# Nanobody designs against a VOC family protein

The target is a VOC family protein from Pseudomonadota.

Target sequence: MSKLDLATSGKPVTYVYVTDVDRGLAFYRDTLGLSVVEGSADPYGCFLDLPGGLLRLTKMGDHQPSPHPVLGFEVADIAGTVAGLRGRGVTMDMFEGFGQDADGVATMPDGMKLAFFKDADGNALTLSQPA

Starting nanobody, numbered sequentially: QVQLQESGGGLVQPGGSLRLSCAASGRTDSGDPMSWFRQAPGKEREFVATAFWFMGRIFYADSVQGRFTVSRDNAKNTVYLQMNSLKPEDTAVYYCAIIPMGPNTPSSTYWGQGTQVTVSS

Modelled complex:
């Protein structure tokens, strides 16, 4: 029985709304280092490559960010990634009493590590390092 | 404005059980992590458990792993801490907290008023 092509070759697309495409690109392309898909610009935004998928930045002038994370990256070295982000001007979210180190990394009892930050529009993003 | 109200604390003998409740009102952000912390007299507030609803993970401090369980009743907007096999070391004021992920409250945690749990023979 053939599997659906969605499950075998479908490329996920994550949609993120921004109020200004240039400001969004300053964050996702310039700060995070994601590549813009050549020729993908249209009147409402563009696409960027993600590991294993695509990110669509869409202009929405009255966008109100979701109250929960909209994009997460699982990384092998969260401390190194956070250091890189901070060196590029990203402020990591800090939560009182949560047990984050000075750089904003929390280590869970099972060894999983987490960090949180936002794009320029306040869209919530996460980093995770598996235990 | 978010308001958190803990209840269910009390006096219990070692080996006993209690269930704490944390009712949230004034919030519309059901995806935000909800946590339990505790503070014994003269000590710093310490992590007990956090439910990261958005990723389906619940993390427990080593000192309570296997004895405490977090759950949620979405219809009541209430989070519970089931505490079993209680020990005198569990004596503390227990606090419910919301760790905001959204744009409205970046980098700030909302705390309840706390509920006293006393484990004593």
């Amino acid at each position: 029985m053939s599997k659906l092509d969605l499950a075998t070759s479908g490329k996920p697309v994550t949609y993120v709304y921004v109020t200004d495409v240039d400001r969004g690109l300053a964050f996702y392309r310039d700060t995070l280092g994601l590549s813009v898909v050549e020729g993908s610009a249209d009147p409402y935004g563009c696409f960027l490559d993600l590991p294993g998928g695509l990110l669509r930045l869409t202009k929405m002038g009255d966008h109100q960010p979701s109250p929960h994370p909209v994009l997460g990256f699982e990384v092998a070295d969260i401390a190194g990634t956070v250091a890189g982000l901070r060196g590029r001007g990203v402020t990591m979210d800090m939560f009182e009493g949560f047990g984050q180190d000075a750089d904003g990394v929390a280590t869970m009892p099972d060894g999983m590590k987490l960090a949180f930050f936002k794009d320029a529009d306040g869209n919530a993003l996460t980093l995770s390092q598996p235990a | 404005q978010v308001q958190l109200q803990e209840s269910g604390g009390g006096l219990v003998q070692p080996g006993g059980s209690l269930r704490l409740s944390c009712a949230a009102s004034g919030r519309t952000d059901s995806g935000d992590p909800m946590s339990w912390f505790r503070q014994a007299p003269g000590k710093e507030r310490e992590f007990v458990a956090t439910a990261f609803w958005f990723m389906g993970r619940i993390f427990y401090a080593d000192s309570v792993q296997g004895r405490f369980t977090v759950s949620r009743d979405n219809a009541k907007n209430t989070v519970y801490l089931q505490m079993n096999s209680l020990k005198p070391e569990d004596t503390a004021v227990y606090y419910c907290a919301i760790i905001p992920m959204g744009p409205n409250t970046p980098s700030s945690t909302y705390w309840g008023q706390g509920t006293q749990v006393t484990v004593s023979s």

All structures and effects on binding described here come from computation, not experiment.

## F52I/S107T

In the binder's CDR2, F52 rests against target F98, L114 and F116, while S107 in CDR3 grazes target M94 and F95. Predicted affinity increases, and this becomes the working design. I52 keeps only F98, and T107 brushes target E96. Binder P33 and M101 now also reach F98, so the smaller side chain may let its neighbors settle in, though neither swap is tested alone.

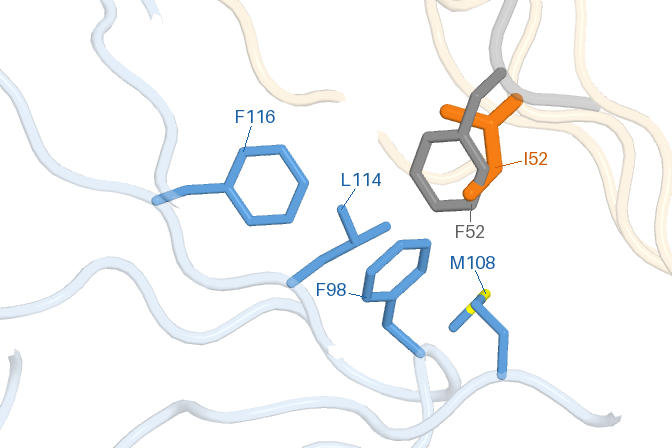
F52I beside target F98, M108, L114 and F116, with the old side chain gray, the new one orange and target residues blue. Each close-up shows one of several predicted models, with close polar atoms joined by dashes; the text goes by what most predictions agree on, which may be fewer bonds.

## I99H/N104S

Both swaps are in CDR3, where I99 lies against target F95 and F98 and N104 has no stable partner. The prediction is essentially unchanged, so the working design stays. H99 meets the same phenylalanines and S104 remains free, suggesting that a small ring can replace isoleucine here.

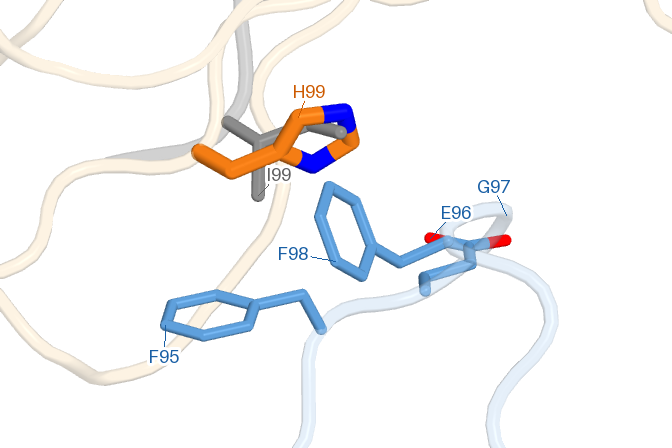
I99H with target F95 through F98.

## D29Y/I99D/M101L

D29 in CDR1 touches target P67 and hydrogen-bonds to H68. Binder I99 and M101 share target F95 and F98, and M101 also reaches F116. The predicted loss is large, and no reliable binding geometry emerges. Burying an aspartate's charge among aromatic rings is a plausible cause, but the other swaps may contribute.

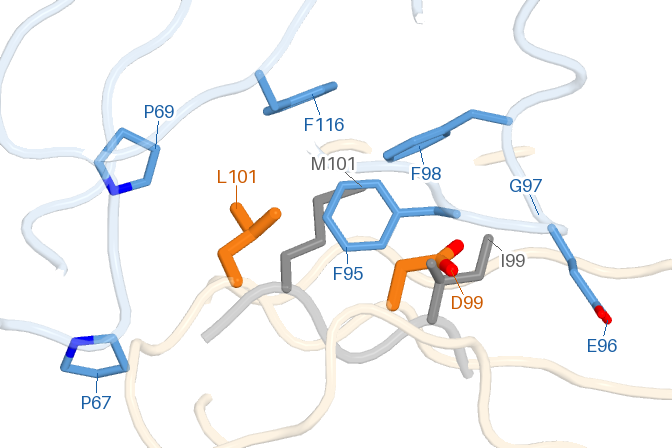
I99D and M101L near target F95, F98 and F116.

## M55L/N104S

M55 in CDR2 contacts target L114, while binder N104 is unengaged. This design scores far below the working design in the prediction. L55 still meets L114, S104 skims target K118, and binder T109's backbone loses a hydrogen bond to target E96. These contacts explain little. Since N104S appeared harmless earlier, branched leucine may fit less well than flexible methionine.

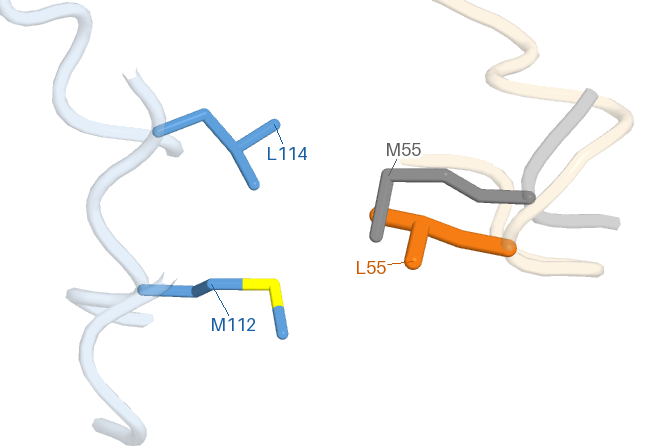
M55L beside target M112 and L114.

## I52L/P103Q

Binder I52 touches target F98, and P103 in CDR3 nestles against target P65, S66, P67 and G122. Predicted affinity decreases. L52 retains F98, but Q103 leaves the proline's site and only grazes target K118. A compact, rigid ring probably suits that proline-rich loop better than a long polar chain.

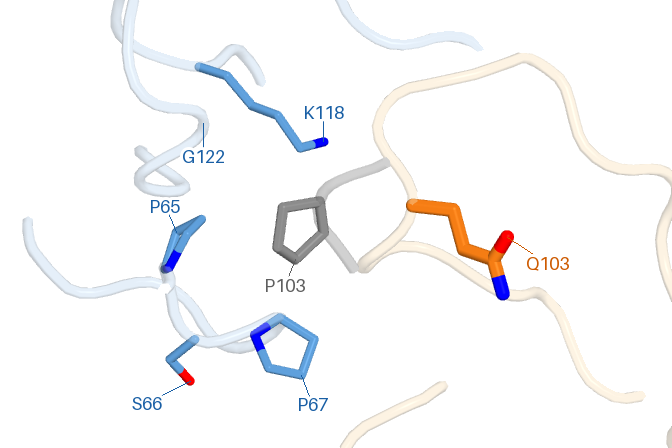
P103Q with target P65, S66, P67, K118 and G122.

## G31S/R57L

G31 in CDR1 makes a backbone hydrogen bond to target H68, and R57 in CDR2 forms a salt bridge with target D110. The predicted effect is strongly negative. S31 simply rests on H68, and L57 lies against target M112. Nonpolar contact seems a poor substitute for the lost polar pairings, particularly the charge opposite D110.

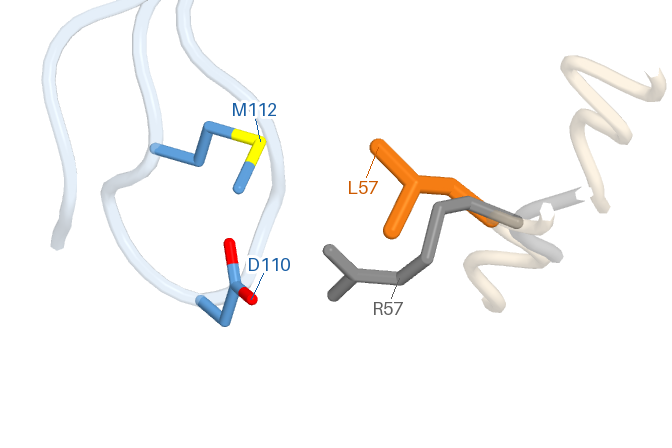
R57L near target D110 and M112.

## D29R/I99V

Binder D29 engages target P67 and H68, and binder I99 contacts target F95 and F98. The design comes out far behind in the prediction, with its placement on the target uncertain. Valine may underfill the aromatic site, or arginine may disturb CDR1; the two cannot be separated.

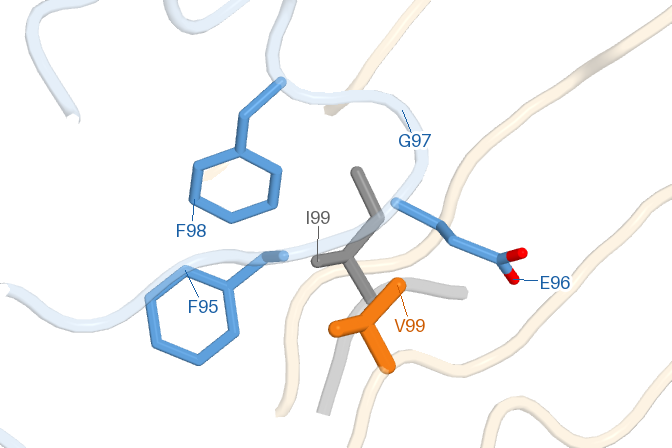
I99V with target F95 through F98.

## I99H/P100V

In CDR3, I99 sits against target F95 and F98, and P100 lightly touches F95. A predicted gain makes this the working design. H99 and V100 keep those partners, while binder I52, F54 and M101 pick up target L114, T126 and P69, respectively, and some other CDR3 contacts lapse. I99H gave no gain alongside N104S, so removing proline's backbone constraint may be what helps, perhaps together with the histidine.

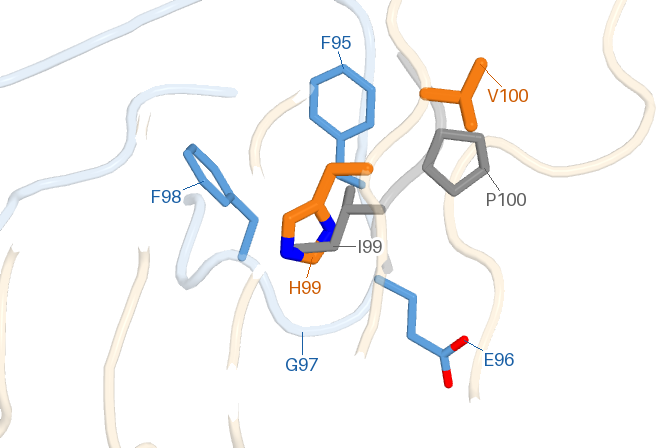
I99H and P100V facing target F95 through F98.

## H99Y/T109N

Binder H99 contacts target F95 and F98, while T109 in CDR3 touches target E96 and hydrogen-bonds to its backbone. Predicted affinity decreases sharply. Y99 and N109 preserve these interactions, and N109 adds F95, but binder W111 loses its hydrogen bond to E96. Tyrosine may crowd the site, although the contacts hardly account for so large a drop.

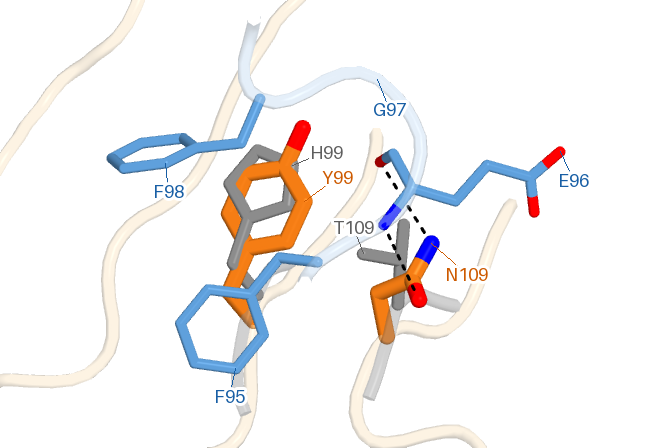
H99Y and T109N against target F95 through F98.

## M55I/V100R

Binder M55 now spans target M112 and L114, and binder V100 just reaches target F95. The result is a large predicted loss. Neither I55 nor R100 holds a lasting contact, and binder F59 loses M112. As with leucine, a branched residue at 55 may lack methionine's reach, though the arginine could share responsibility.

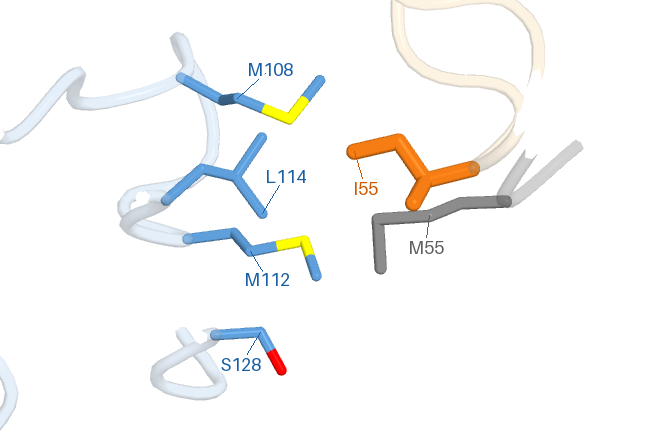
M55I near target M108, M112, L114 and S128.

## D29E/H99R/V100I

Binder D29 rests on target P67, binder H99 on target F95 and F98, and binder V100 at the edge of F95. The prediction falls far below that of the working design and gives no dependable arrangement of the complex. Arginine, like aspartate before it, may bring an unwelcome charge to the phenylalanines, but again it is not isolated.

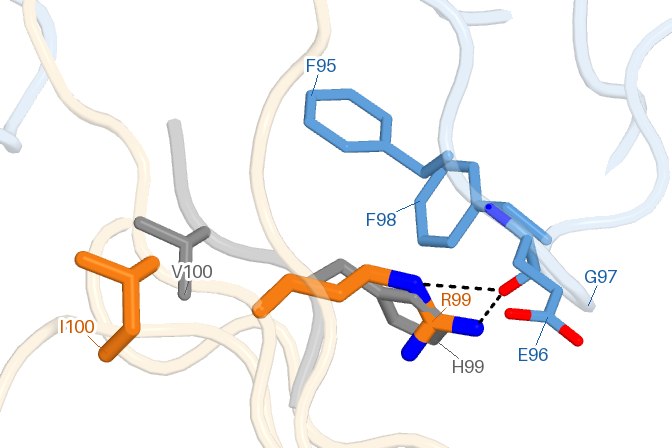
H99R and V100I with target F95 through F98.

## D29S/R57K/T109K

Binder D29 touches target P67, R57 pairs with target D110, and T109 hydrogen-bonds to the backbone of target E96. The predicted effect is negative and large. S29 skims target H68, while K57 and K109 form salt bridges with D110 and E96. However, the nanobody shifts, and its F47, I52 and F54 lose target P109, L114 and T126, respectively. Matching charges apparently cannot make up for disturbed packing.

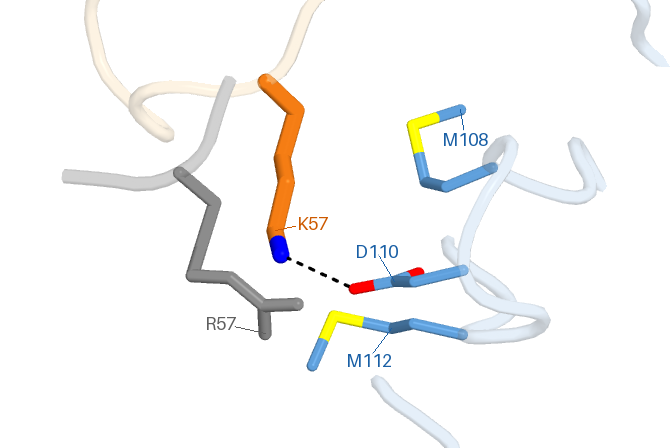
R57K beside target M108, D110 and M112.

## F54N/F59M

In CDR2, F54 covers target P69, F116 and T126, and F59 covers target M108, P109, D110 and M112. Predicted affinity decreases greatly, and the model cannot place the binder with confidence. Both broad rings are gone at once, probably removing much of the nonpolar surface that seats CDR2.

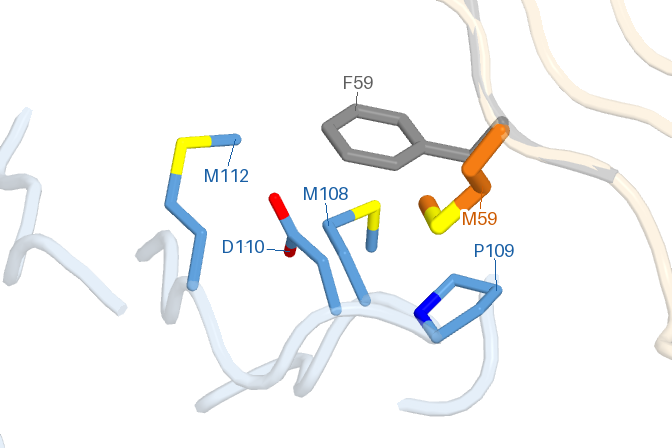
F59M laid onto the earlier design's pose, with target M108, P109, D110 and M112.

## N104T/T107N/S108A

In CDR3, N104 and T107 lack steady partners, while S108 touches target F95 and hydrogen-bonds to the backbone of target M94. This design comes out behind in the prediction. T104 stays free, and N107 touches F95 and hydrogen-bonds to target D93 and K118. A108 only brushes F95, and binder M101 loses its backbone bond to K118. The new hydrogen bonds may merely replace old ones.

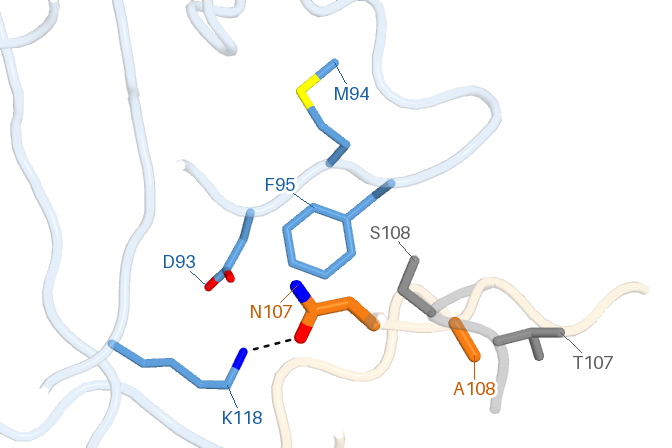
T107N and S108A near target D93, M94, F95 and K118, with the old binder laid onto the new pose.

## S108D/T109R

Binder S108 and T109 hydrogen-bond to the backbone of target M94 and E96, respectively. A large predicted loss follows, leaving the binding geometry unresolved. Larger, charged side chains may be unable to sit this close to the target's backbone, even with acidic E96 nearby to attract arginine.

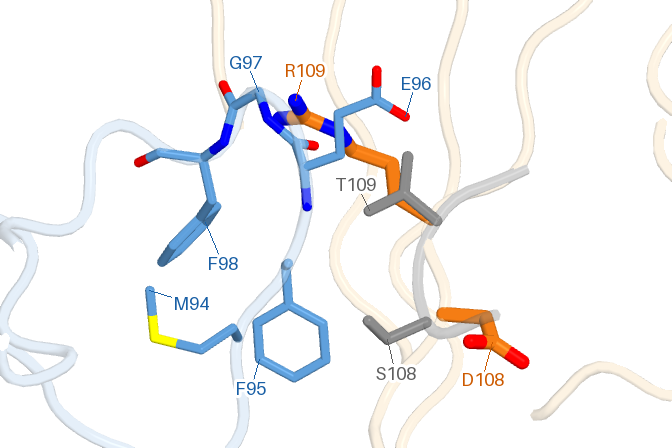
S108D and T109R laid onto the earlier design's pose, with target M94 through F98.

## D29I/N104S/S108A

Binder D29 contacts target P67, N104 is unengaged, and S108 touches target F95 and bonds to the M94 backbone. Predicted affinity increases, and all three swaps join the working design. I29 and S104 have no lasting partners, A108 grazes F95, and binder P33 gains target F116. The contacts do not clearly explain the gain, but the serine's hydrogen bond appears dispensable.

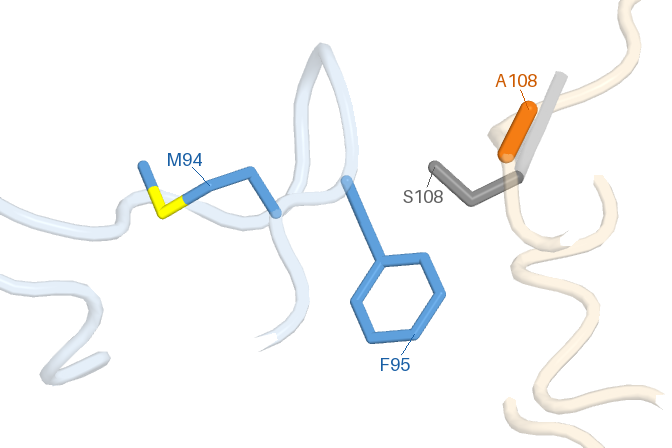
S108A beside target M94 and F95.

## The final design

The best design overall carries D29I/F52I/H99 in place of I99, together with P100V/N104S/S107T/S108A. It comes out far ahead of the start in the prediction, with a confidently modelled interface.

Final sequence: QVQLQESGGGLVQPGGSLRLSCAASGRTISGDPMSWFRQAPGKEREFVATAIWFMGRIFYADSVQGRFTVSRDNAKNTVYLQMNSLKPEDTAVYYCAIHVMGPSTPTATYWGQGTQVTVSS

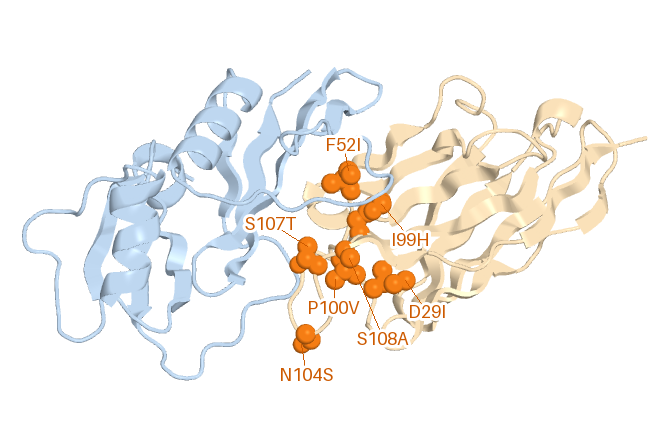
The final complex, with the target pale blue, the binder pale orange and side chains that differ from the start shown as orange spheres.

## What the target wants

The predictions favor nonpolar coverage of target F95, F98 and F116 and the neighboring M108, M112 and L114. In the binder, that means isoleucine at 52, aromatic rings at 54 and 59, flexible methionines at 55 and 101, and a medium-sized, uncharged residue such as histidine at 99, with valine beside it at 100. P103 suits the target's P65–P67 loop.

Around this core, the modelled complex pairs binder R57 with target D110, and binder R45, T109 and W111 with target E96. Binder T107 and the M101 backbone hydrogen-bond to target K118. Positions 29 and 104 need no steady contact, and 108 can be as small as alanine.

The predictions disfavor designs with a charge or tyrosine at 99, branched residues at 55, long charged side chains at 109, or the loss of R57, P103 or the CDR2 phenylalanines. Because every design combines swaps, these preferences remain inferences about individual positions.